# Tuning an antibody Fv against a helix of ribosomal protein bS6

A glutamate stands out from a helix of the bacterial small ribosomal subunit protein bS6, and two heavy-chain loops of the starting antibody Fv meet over it. The rest of that helix is rich in acids and lysines, with strands running alongside.

Target sequence: MTKRRKKLKNYEVLTVFKASLDADEIDKNLSKIEENVNKFEGKIVKVEKIGRKKLAYDIQKFSDGYFVNQIVALPAEKVKEFRRMLKLNDNILRIMLLDITEKAAV

Starting Fv: VH: EVQLQQSGAELVRAGSSVKMSCKASGYTFTDYHMNWVKQRPGQGLEWIGYIIPDNGDTKYNEKFKGKTTLTVDKSSSTAYMQLRSLTSEDSAVYFCARSFSRILRGALGYWGQGTTLTVSS VL: DISMTQGTSSLSARLGDRVTISCRASQDIRNRLNWYQQKPDGTVSLLIYYADSLLSGVPSRFSGSGSGTDYSLTISTLEQEDIATYFCQQDYSGPLTFGGGTKLEIK

Predicted structure:
Amino acid sequence: MTKRRKKLKNYEVLTVFKASLDADEIDKNLSKIEENVNKFEGKIVKVEKIGRKKLAYDIQKFSDGYFVNQIVALPAEKVKEFRRMLKLNDNILRIMLLDITEKAAV
Amino acid sequence: EVQLQQSGAELVRAGSSVKMSCKASGYTFTDYHMNWVKQRPGQGLEWIGYIIPDNGDTKYNEKFKGKTTLTVDKSSSTAYMQLRSLTSEDSAVYFCARSFSRILRGALGYWGQGTTLTVSS
Amino acid sequence: DISMTQGTSSLSARLGDRVTISCRASQDIRNRLNWYQQKPDGTVSLLIYYADSLLSGVPSRFSGSGSGTDYSLTISTLEQEDIATYFCQQDYSGPLTFGGGTKLEIK
């Protein structure tokens, strides 16, 4: 079976998790994100746990969040669906997603 | 999509060695740990260890240290397990199993079909 | 080493029954508990990770629960294809260890 060549773009994804989650719960959520990225025929390139930080203003009654930055390679046509899945995750307070294909090519 | 194809059944003499294989497909071989698990009838499942295909580093269950050697061939996406000094207690089905996640590595997400080893005296 | 105990080695139930399989760890494993299904043909599949997270593609009749040392796998409505042996496994501390398994049969 000849595989269709997928053009992957690199995205920087900053995810702010509820501060009530412990380290293992963060890892559970990151593993679920990884499962979904693989289903979209993408790849997790890098994971950086930044850690607990204060929010500029409260979100859902949280004054702190747990920040994780990831580099994710995805087909461009799957990014909207990926973002929607992240927004449906009750443990995520905020998502920032940026196309960094030119920068990540380094 | 993820598939782990293990080598065929082995019948070997006590005191000899055996090397079995696990060919991976459907994912980037070097991204995930490869685990090995032993199953004897009536004794359940025992974790043998894992290998990190990217660099060849291994972690063994102390019970299997000295008995087993885990290796990989990155060019063929194949993991290997060698068992030495075989006894009847080594007769079992052996599975390779890829970690589910690069993060929660201890959940074994994808399993090969198993290789049956029979050790004759 | 953390020992994992499945108190029932064999369980019989009827189609449509609610089935619960128990697993106990020798110490607190902080929900680092996974469930596997081994079909009669020997095929092994991960069902649940981190105590209660269902793998994509696993039927929703399966669920996991528990905390600390006590964990359970539940099948809400038993189906024919659920004939299997079920294993719990902890990944809190090395070495990874499995329960003895619970063989599920249909009456």

All the structures and binding outcomes here come from computation, and none has been measured. Numbering is sequential along each chain, so it may differ from standard antibody numbering. Residues marked heavy or light belong to the binder, and their contact partners belong to the target. Each design changes one residue of the working design, meaning the best so far, and is compared with it.

## The heavy chain around target E34 and E35

Heavy Y32F removes the hydroxyl from a CDR-H1 tyrosine that lies against target E34 and hydrogen bonds to E34 and N38. With this mutation introduced, the predicted affinity falls sharply. No reliable bound arrangement emerges, so there are no new contacts to inspect. Since phenylalanine keeps the ring, the hydroxyl's hydrogen bonds are the likely loss. The tyrosine stays.

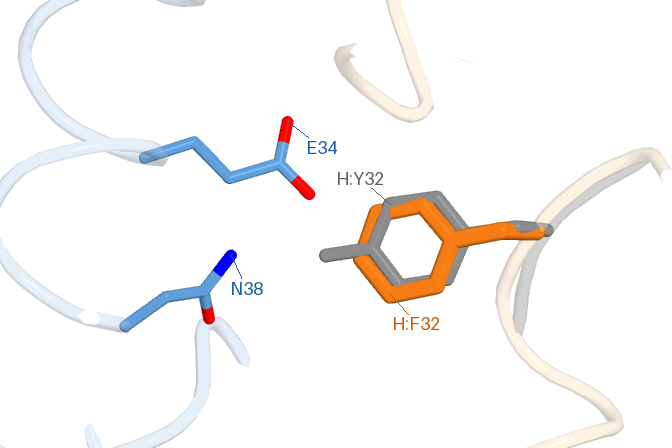
Heavy Y32F near target E34 and N38, with the old side chain in gray, the new one in orange and target residues in blue. Here and below, any dashes link polar atoms that lie close in one sampled model; some don't hold up in repeat predictions, and the text doesn't count them.

Heavy R102T shortens a CDR-H3 arginine that rests on E34, bonds to it through its own backbone and reaches over to the backbone of I44. The R102T variant is predicted to bind more strongly. Threonine gives up the I44 bond but keeps the other contacts and adds a side-chain hydrogen bond to E34. A compact, branched residue may fit here more easily than a long, flexible one. This becomes the working design.

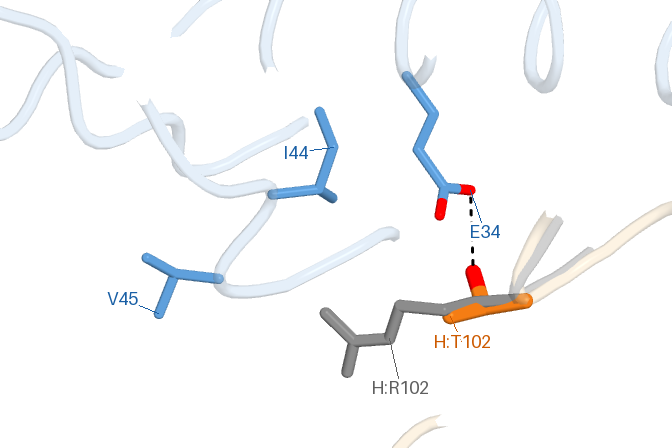
Heavy R102T with target E34, I44 and V45.

Heavy F100Y adds a hydroxyl to the CDR-H3 ring that leans on target E35. Taken on its own, it appears to disfavor binding in the model. The tyrosine touches S31 and E35 and even hydrogen bonds to E35, so the contacts don't explain the decline. Perhaps burying the hydroxyl costs more than its bond repays. F100 is kept.

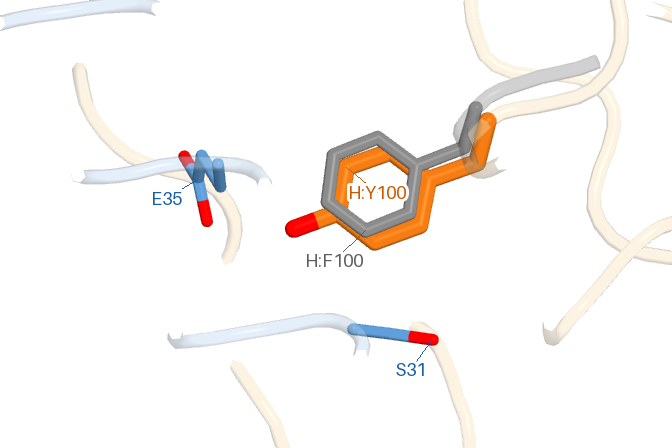
Heavy F100Y beside target S31 and E35.

## Tyrosines in CDR-L2 and CDR-H1

Light Y50R replaces a CDR-L2 ring that lies across target D24 and K28. Scored against the working design, its predicted binding is far worse, and the model cannot settle on a complex. Arginine might suit D24, but it also brings positive charge toward K28 and gives up the aromatic surface. The mutation is dropped.

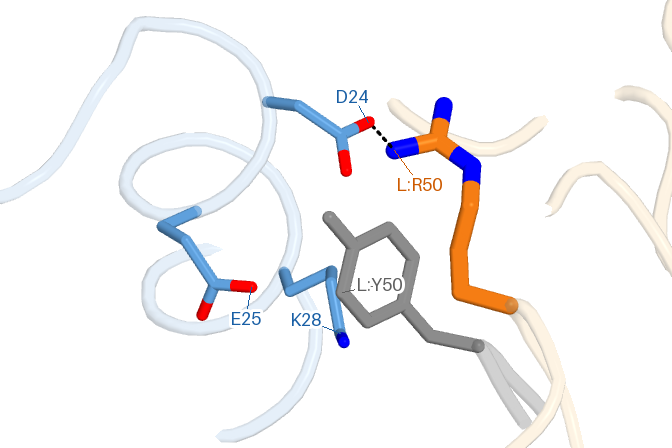
Light Y50R with target D24, E25 and K28.

Heavy Y32R returns to the tyrosine that hydrogen bonds to E34, this time offering the acid a positive charge. Carrying it, the binder is predicted to be severely impaired, again with no trustworthy pose. Together with the phenylalanine result, this suggests that the site needs both ring and hydroxyl, with the rigid ring holding the donor in place. Y32 remains.

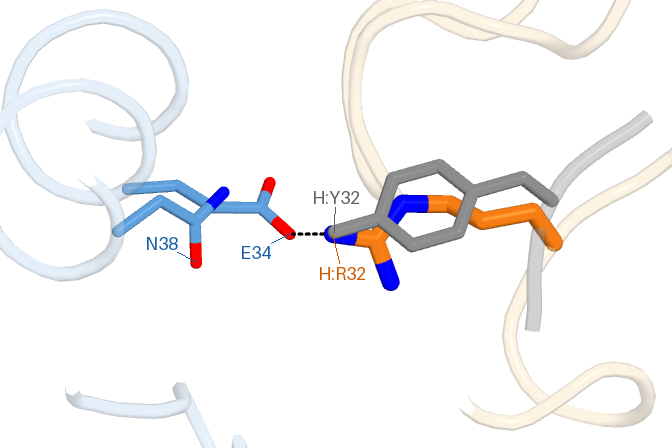
Heavy Y32R near target E34 and N38.

Light Y50D puts an acid in place of the ring over D24 and K28. Here, computed binding gets much worse, and no dependable complex is found. Aspartate could pair with K28 but would face the acidic D24 and E25. Because both charges fail, the likeliest reading is that this mixed patch prefers a broad, neutral side chain. Y50 stays too.

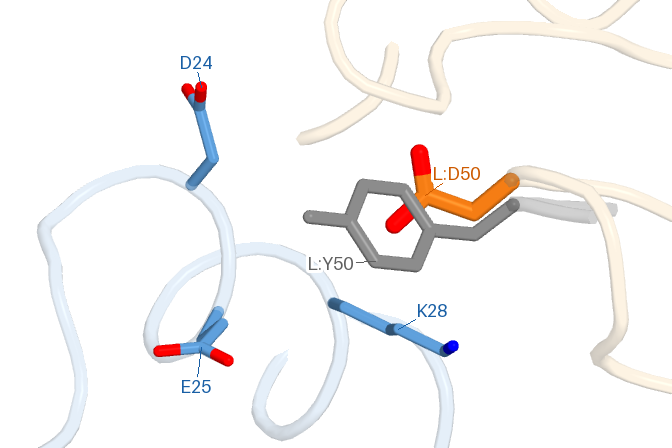
Light Y50D with target D24, E25 and K28.

## CDR-H3 along the helix

Heavy S101H enlarges a serine that sits against target S31 and hydrogen bonds to it. With histidine introduced, the predicted affinity holds about steady. The ring touches S31, E34 and E35, and the hydrogen bond moves to E35. Light Y49 also engages E35, while light S53 loses its bond to K28 and light S56 its backbone bond to E35. Gains and losses seem to cancel, and the serine is retained.

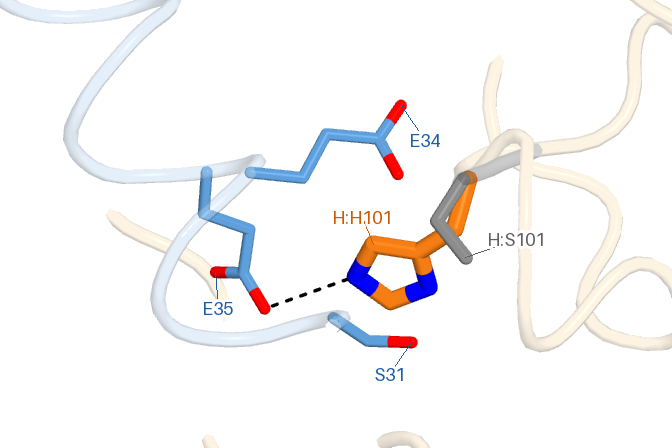
Heavy S101H among target S31, E34 and E35.

Heavy I103Y puts an aromatic ring where isoleucine packs against target D27 and L30. This variant is expected to bind more tightly. Tyrosine keeps both partners, and heavy Y32, heavy F100 and light S56 gain packing on E34, S31 and E35, respectively, although heavy L104 loses a backbone bond to S31. The larger side chain may seat the Fv more snugly along the helix. The working design now carries T102 and Y103.

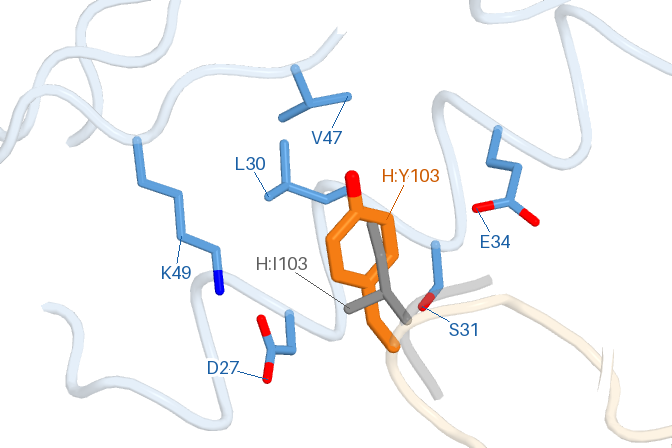
Heavy I103Y with target D27, L30, S31, E34, V47 and K49.

Heavy S101A strips the hydroxyl from the serine bonded to S31. By itself, it appears to strongly disfavor predicted binding. Alanine still touches S31 but cannot form the side-chain bond. Heavy Y103 picks up V47 and K49, and light Y50 loses E25. Since histidine is tolerated, this position probably needs a side chain that can hydrogen bond to the helix. S101 is kept.

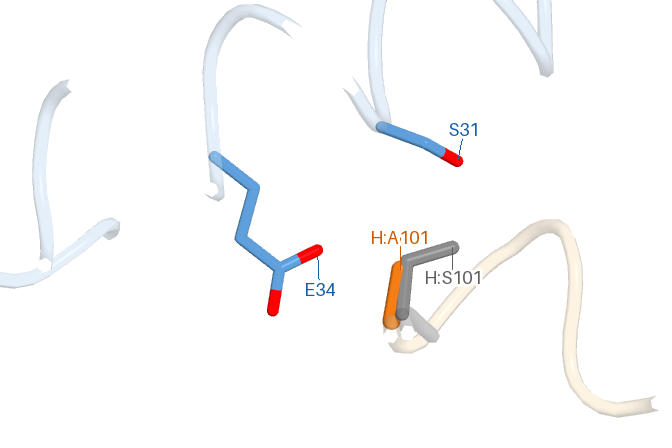
Heavy S101A beside target S31 and E34.

## The heavy-chain rim and the contacts at E35 and D24

Heavy D31K reverses the charge of a CDR-H1 aspartate that forms a salt bridge with target K43. Against the working design, its computed binding is judged about equivalent. The bridge disappears and the lysine only grazes I44. An ion pair at the rim may be worth little because water competes for both partners. With nothing gained, D31 stays.

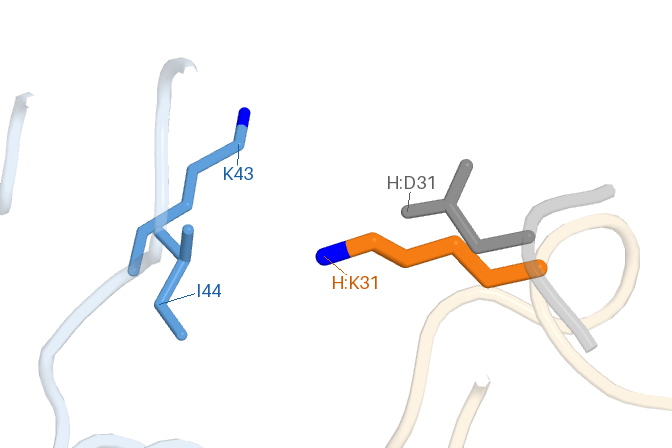
Heavy D31K near target K43 and I44.

Heavy F100L swaps the ring, which now rests on both S31 and E35, for a smaller aliphatic group. Carrying leucine, the binder is expected to bind less well. Leucine merely brushes S31 and E34, and heavy Y32 loses its packing on E34. New contacts from heavy Y103 to S31, light Y49 to E35 and light L54 to K32 do not make up for this. Leucine probably underfills the space, and it is not adopted.

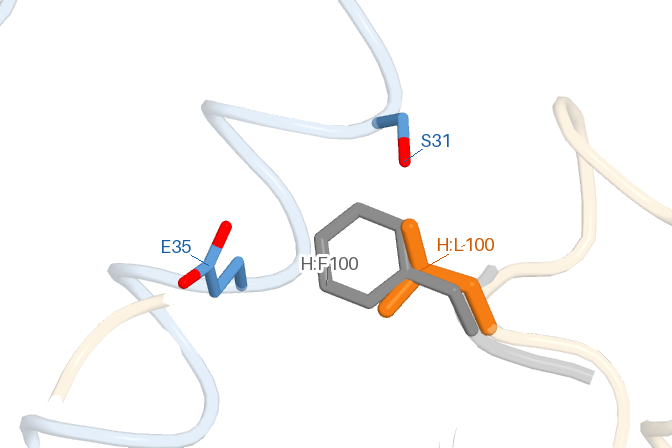
Heavy F100L beside target S31 and E35.

Light R32Y replaces the CDR-L1 arginine that forms a salt bridge with target D24. In this case, modelled binding gets far worse. Tyrosine packs against D24 and hydrogen bonds to it, and light R30 takes up a bridge to that acid. However, heavy F100, T102 and L104 lose packing on S31, E34 and K28, respectively. Losing the charge, or accommodating the ring, may shift the whole Fv. R32 is retained.

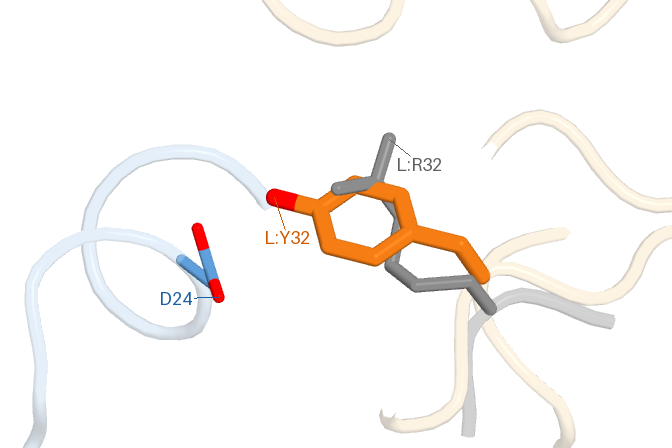
Light R32Y at target D24.

Heavy F100K puts a positive charge in place of the ring on S31 and E35. With lysine introduced, the predicted affinity drops steeply, and the model offers no credible binding mode. A nearby glutamate is evidently not enough to make lysine welcome. The tyrosine, leucine and lysine results all fit a preference for a plain, nonpolar ring, so F100 stays.

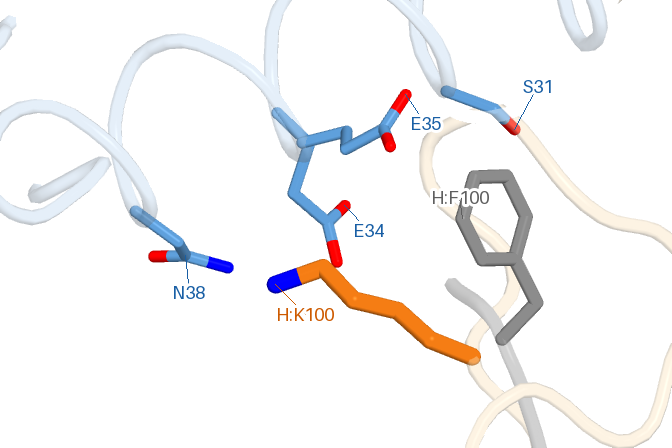
Heavy F100K laid onto the earlier design's pose, with target S31, E34, E35 and N38.

Light R32K exchanges the arginine paired with D24 for the other long basic residue. This variant is predicted to bind about as strongly. Lysine preserves the salt bridge. Set beside the tyrosine result, that suggests the positive charge matters more than arginine's particular shape. The working design keeps R32.

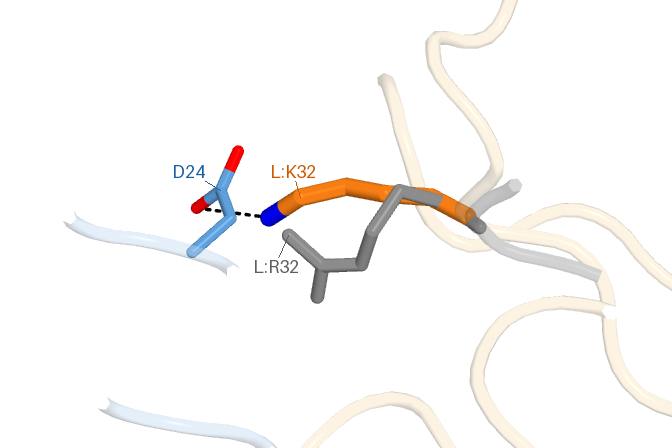
Light R32K at target D24.

## Between the helix and the strands

Heavy T102I replaces the threonine that packs on E34 and bonds to it through both backbone and side chain. Taken alone, it appears to favor binding in the prediction. Isoleucine loses the side-chain bond, keeps the backbone one and packs against both E34 and I44. Next door, heavy Y103 gains packing on E34 and V47 and a hydrogen bond to Q70, while heavy F100 lets go of S31 and light S56 loses its bond to K39.

Like threonine, isoleucine branches near the backbone, but its extra nonpolar reach to the strand seems to be worth more than the hydroxyl. The working design now carries I102 and Y103.

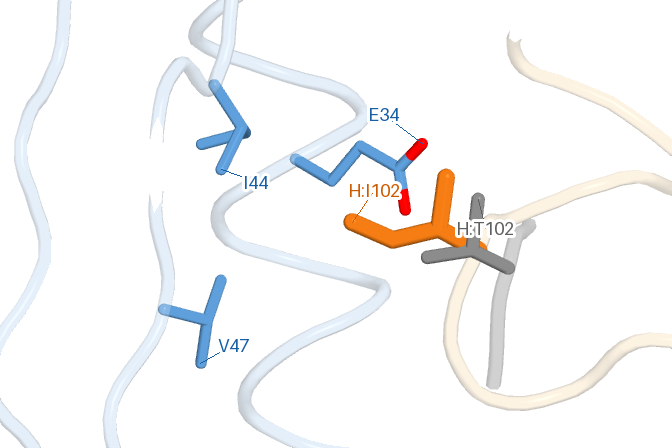
Heavy T102I with target E34, I44 and V47.

## CDR-L2 and the framework beside it

Light L55D puts an acid at a CDR-L2 position where leucine only skims target E35. Compared with the working design, its predicted binding is worse. The aspartate lands close to E35, and heavy F100 loses its packing there, although light S56 regains its bond to K39. Repulsion between the two acids is the likely cause, so L55 is kept.

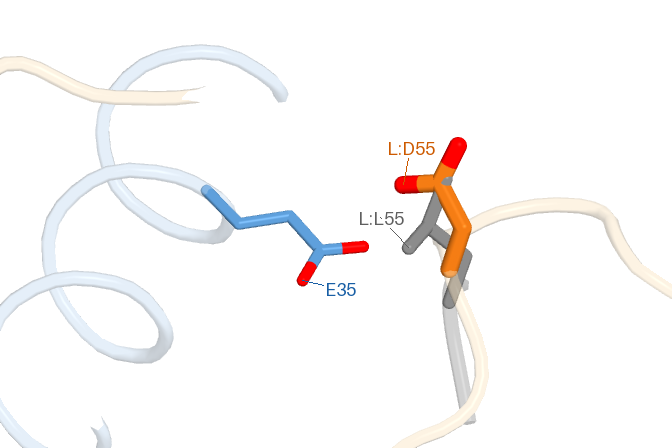
Light L55D near target E35.

Light Y49Q changes a framework tyrosine that makes only glancing contact with K28, S31, K32 and E35. Carrying glutamine, the binder is greatly impaired in computed binding. Glutamine hydrogen bonds to S31, while heavy S101 loses its packing there and gains a bond to E34. These small shifts hardly explain so large a drop, though the ring may help support CDR-H3. Y49 stays.

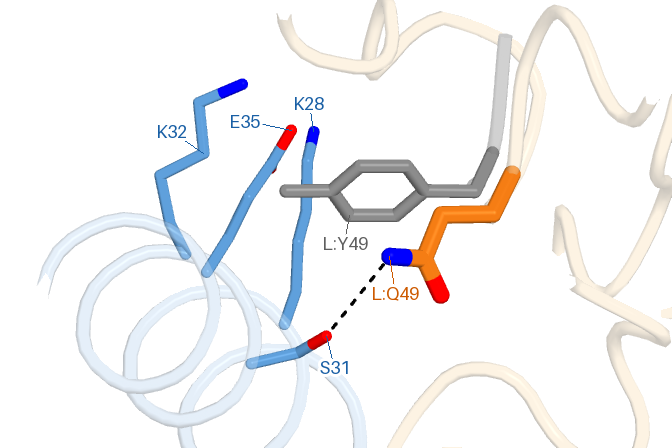
Light Y49Q with target K28, S31, K32 and E35.

## CDR-H3 over target L30 and V47

Heavy Y103R replaces the ring that spans D27, L30, E34 and V47 and hydrogen bonds to Q70. With this change, predicted binding gets much worse. Arginine still touches D27 and V47 but loses the other partners and brings its charge close to K49. Heavy I102 also comes away from I44. Poorer nonpolar packing and charge repulsion probably both contribute, and the tyrosine is retained.

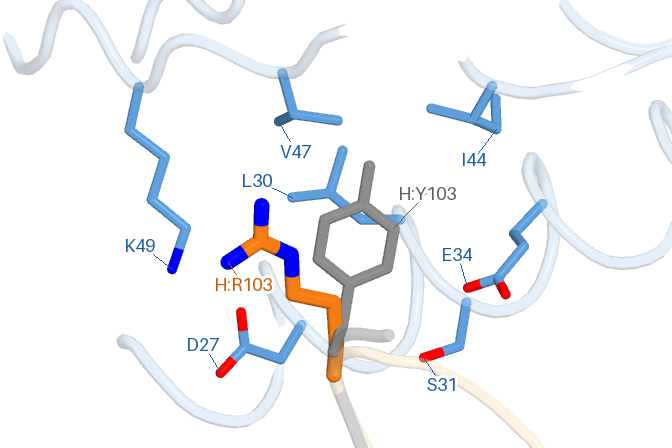
Heavy Y103R with target D27, L30, S31, E34, I44, V47 and K49.

## What this surface of bS6 asks of a binder

The best design overall differs from the start by heavy R102I, reached through threonine, and heavy I103Y. It is predicted to bind far better than the starting Fv, and its interface is modelled with confidence.

Final Fv: VH: EVQLQQSGAELVRAGSSVKMSCKASGYTFTDYHMNWVKQRPGQGLEWIGYIIPDNGDTKYNEKFKGKTTLTVDKSSSTAYMQLRSLTSEDSAVYFCARSFSIYLRGALGYWGQGTTLTVSS VL: DISMTQGTSSLSARLGDRVTISCRASQDIRNRLNWYQQKPDGTVSLLIYYADSLLSGVPSRFSGSGSGTDYSLTISTLEQEDIATYFCQQDYSGPLTFGGGTKLEIK

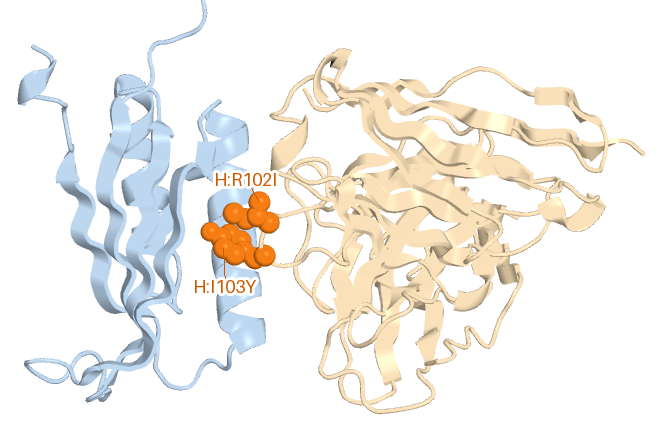
The final complex, with the target in pale blue, the binder in pale orange and the side chains that differ from the start as orange spheres.

The predictions favor uncharged packing where the target's helix meets its strands. That means a branched hydrophobic residue at heavy 102, against E34 and I44, and a tyrosine at heavy 103, covering L30 and V47 and reaching Q70. Arginine fares worse at both positions.

Along the helix, they favor tyrosine at heavy 32 to bond with E34, phenylalanine at heavy 100 against E35, and a hydrogen-bonding side chain such as serine or histidine at heavy 101. On the light chain, they favor arginine or lysine at 32 for D24, tyrosine at 50 over D24, E25 and K28, and the framework tyrosine at 49, despite its faint contacts. The salt bridge from heavy 31 to K43 looks dispensable.

The main thing to avoid is trading an interface ring for a charge just because the target is highly charged, since every such swap here is predicted to weaken binding greatly. An acid near E35 is also disfavored. Finally, a new hydrogen bond is not enough reason to keep a mutation, as heavy F100Y and light Y49Q each make one and still lose predicted affinity.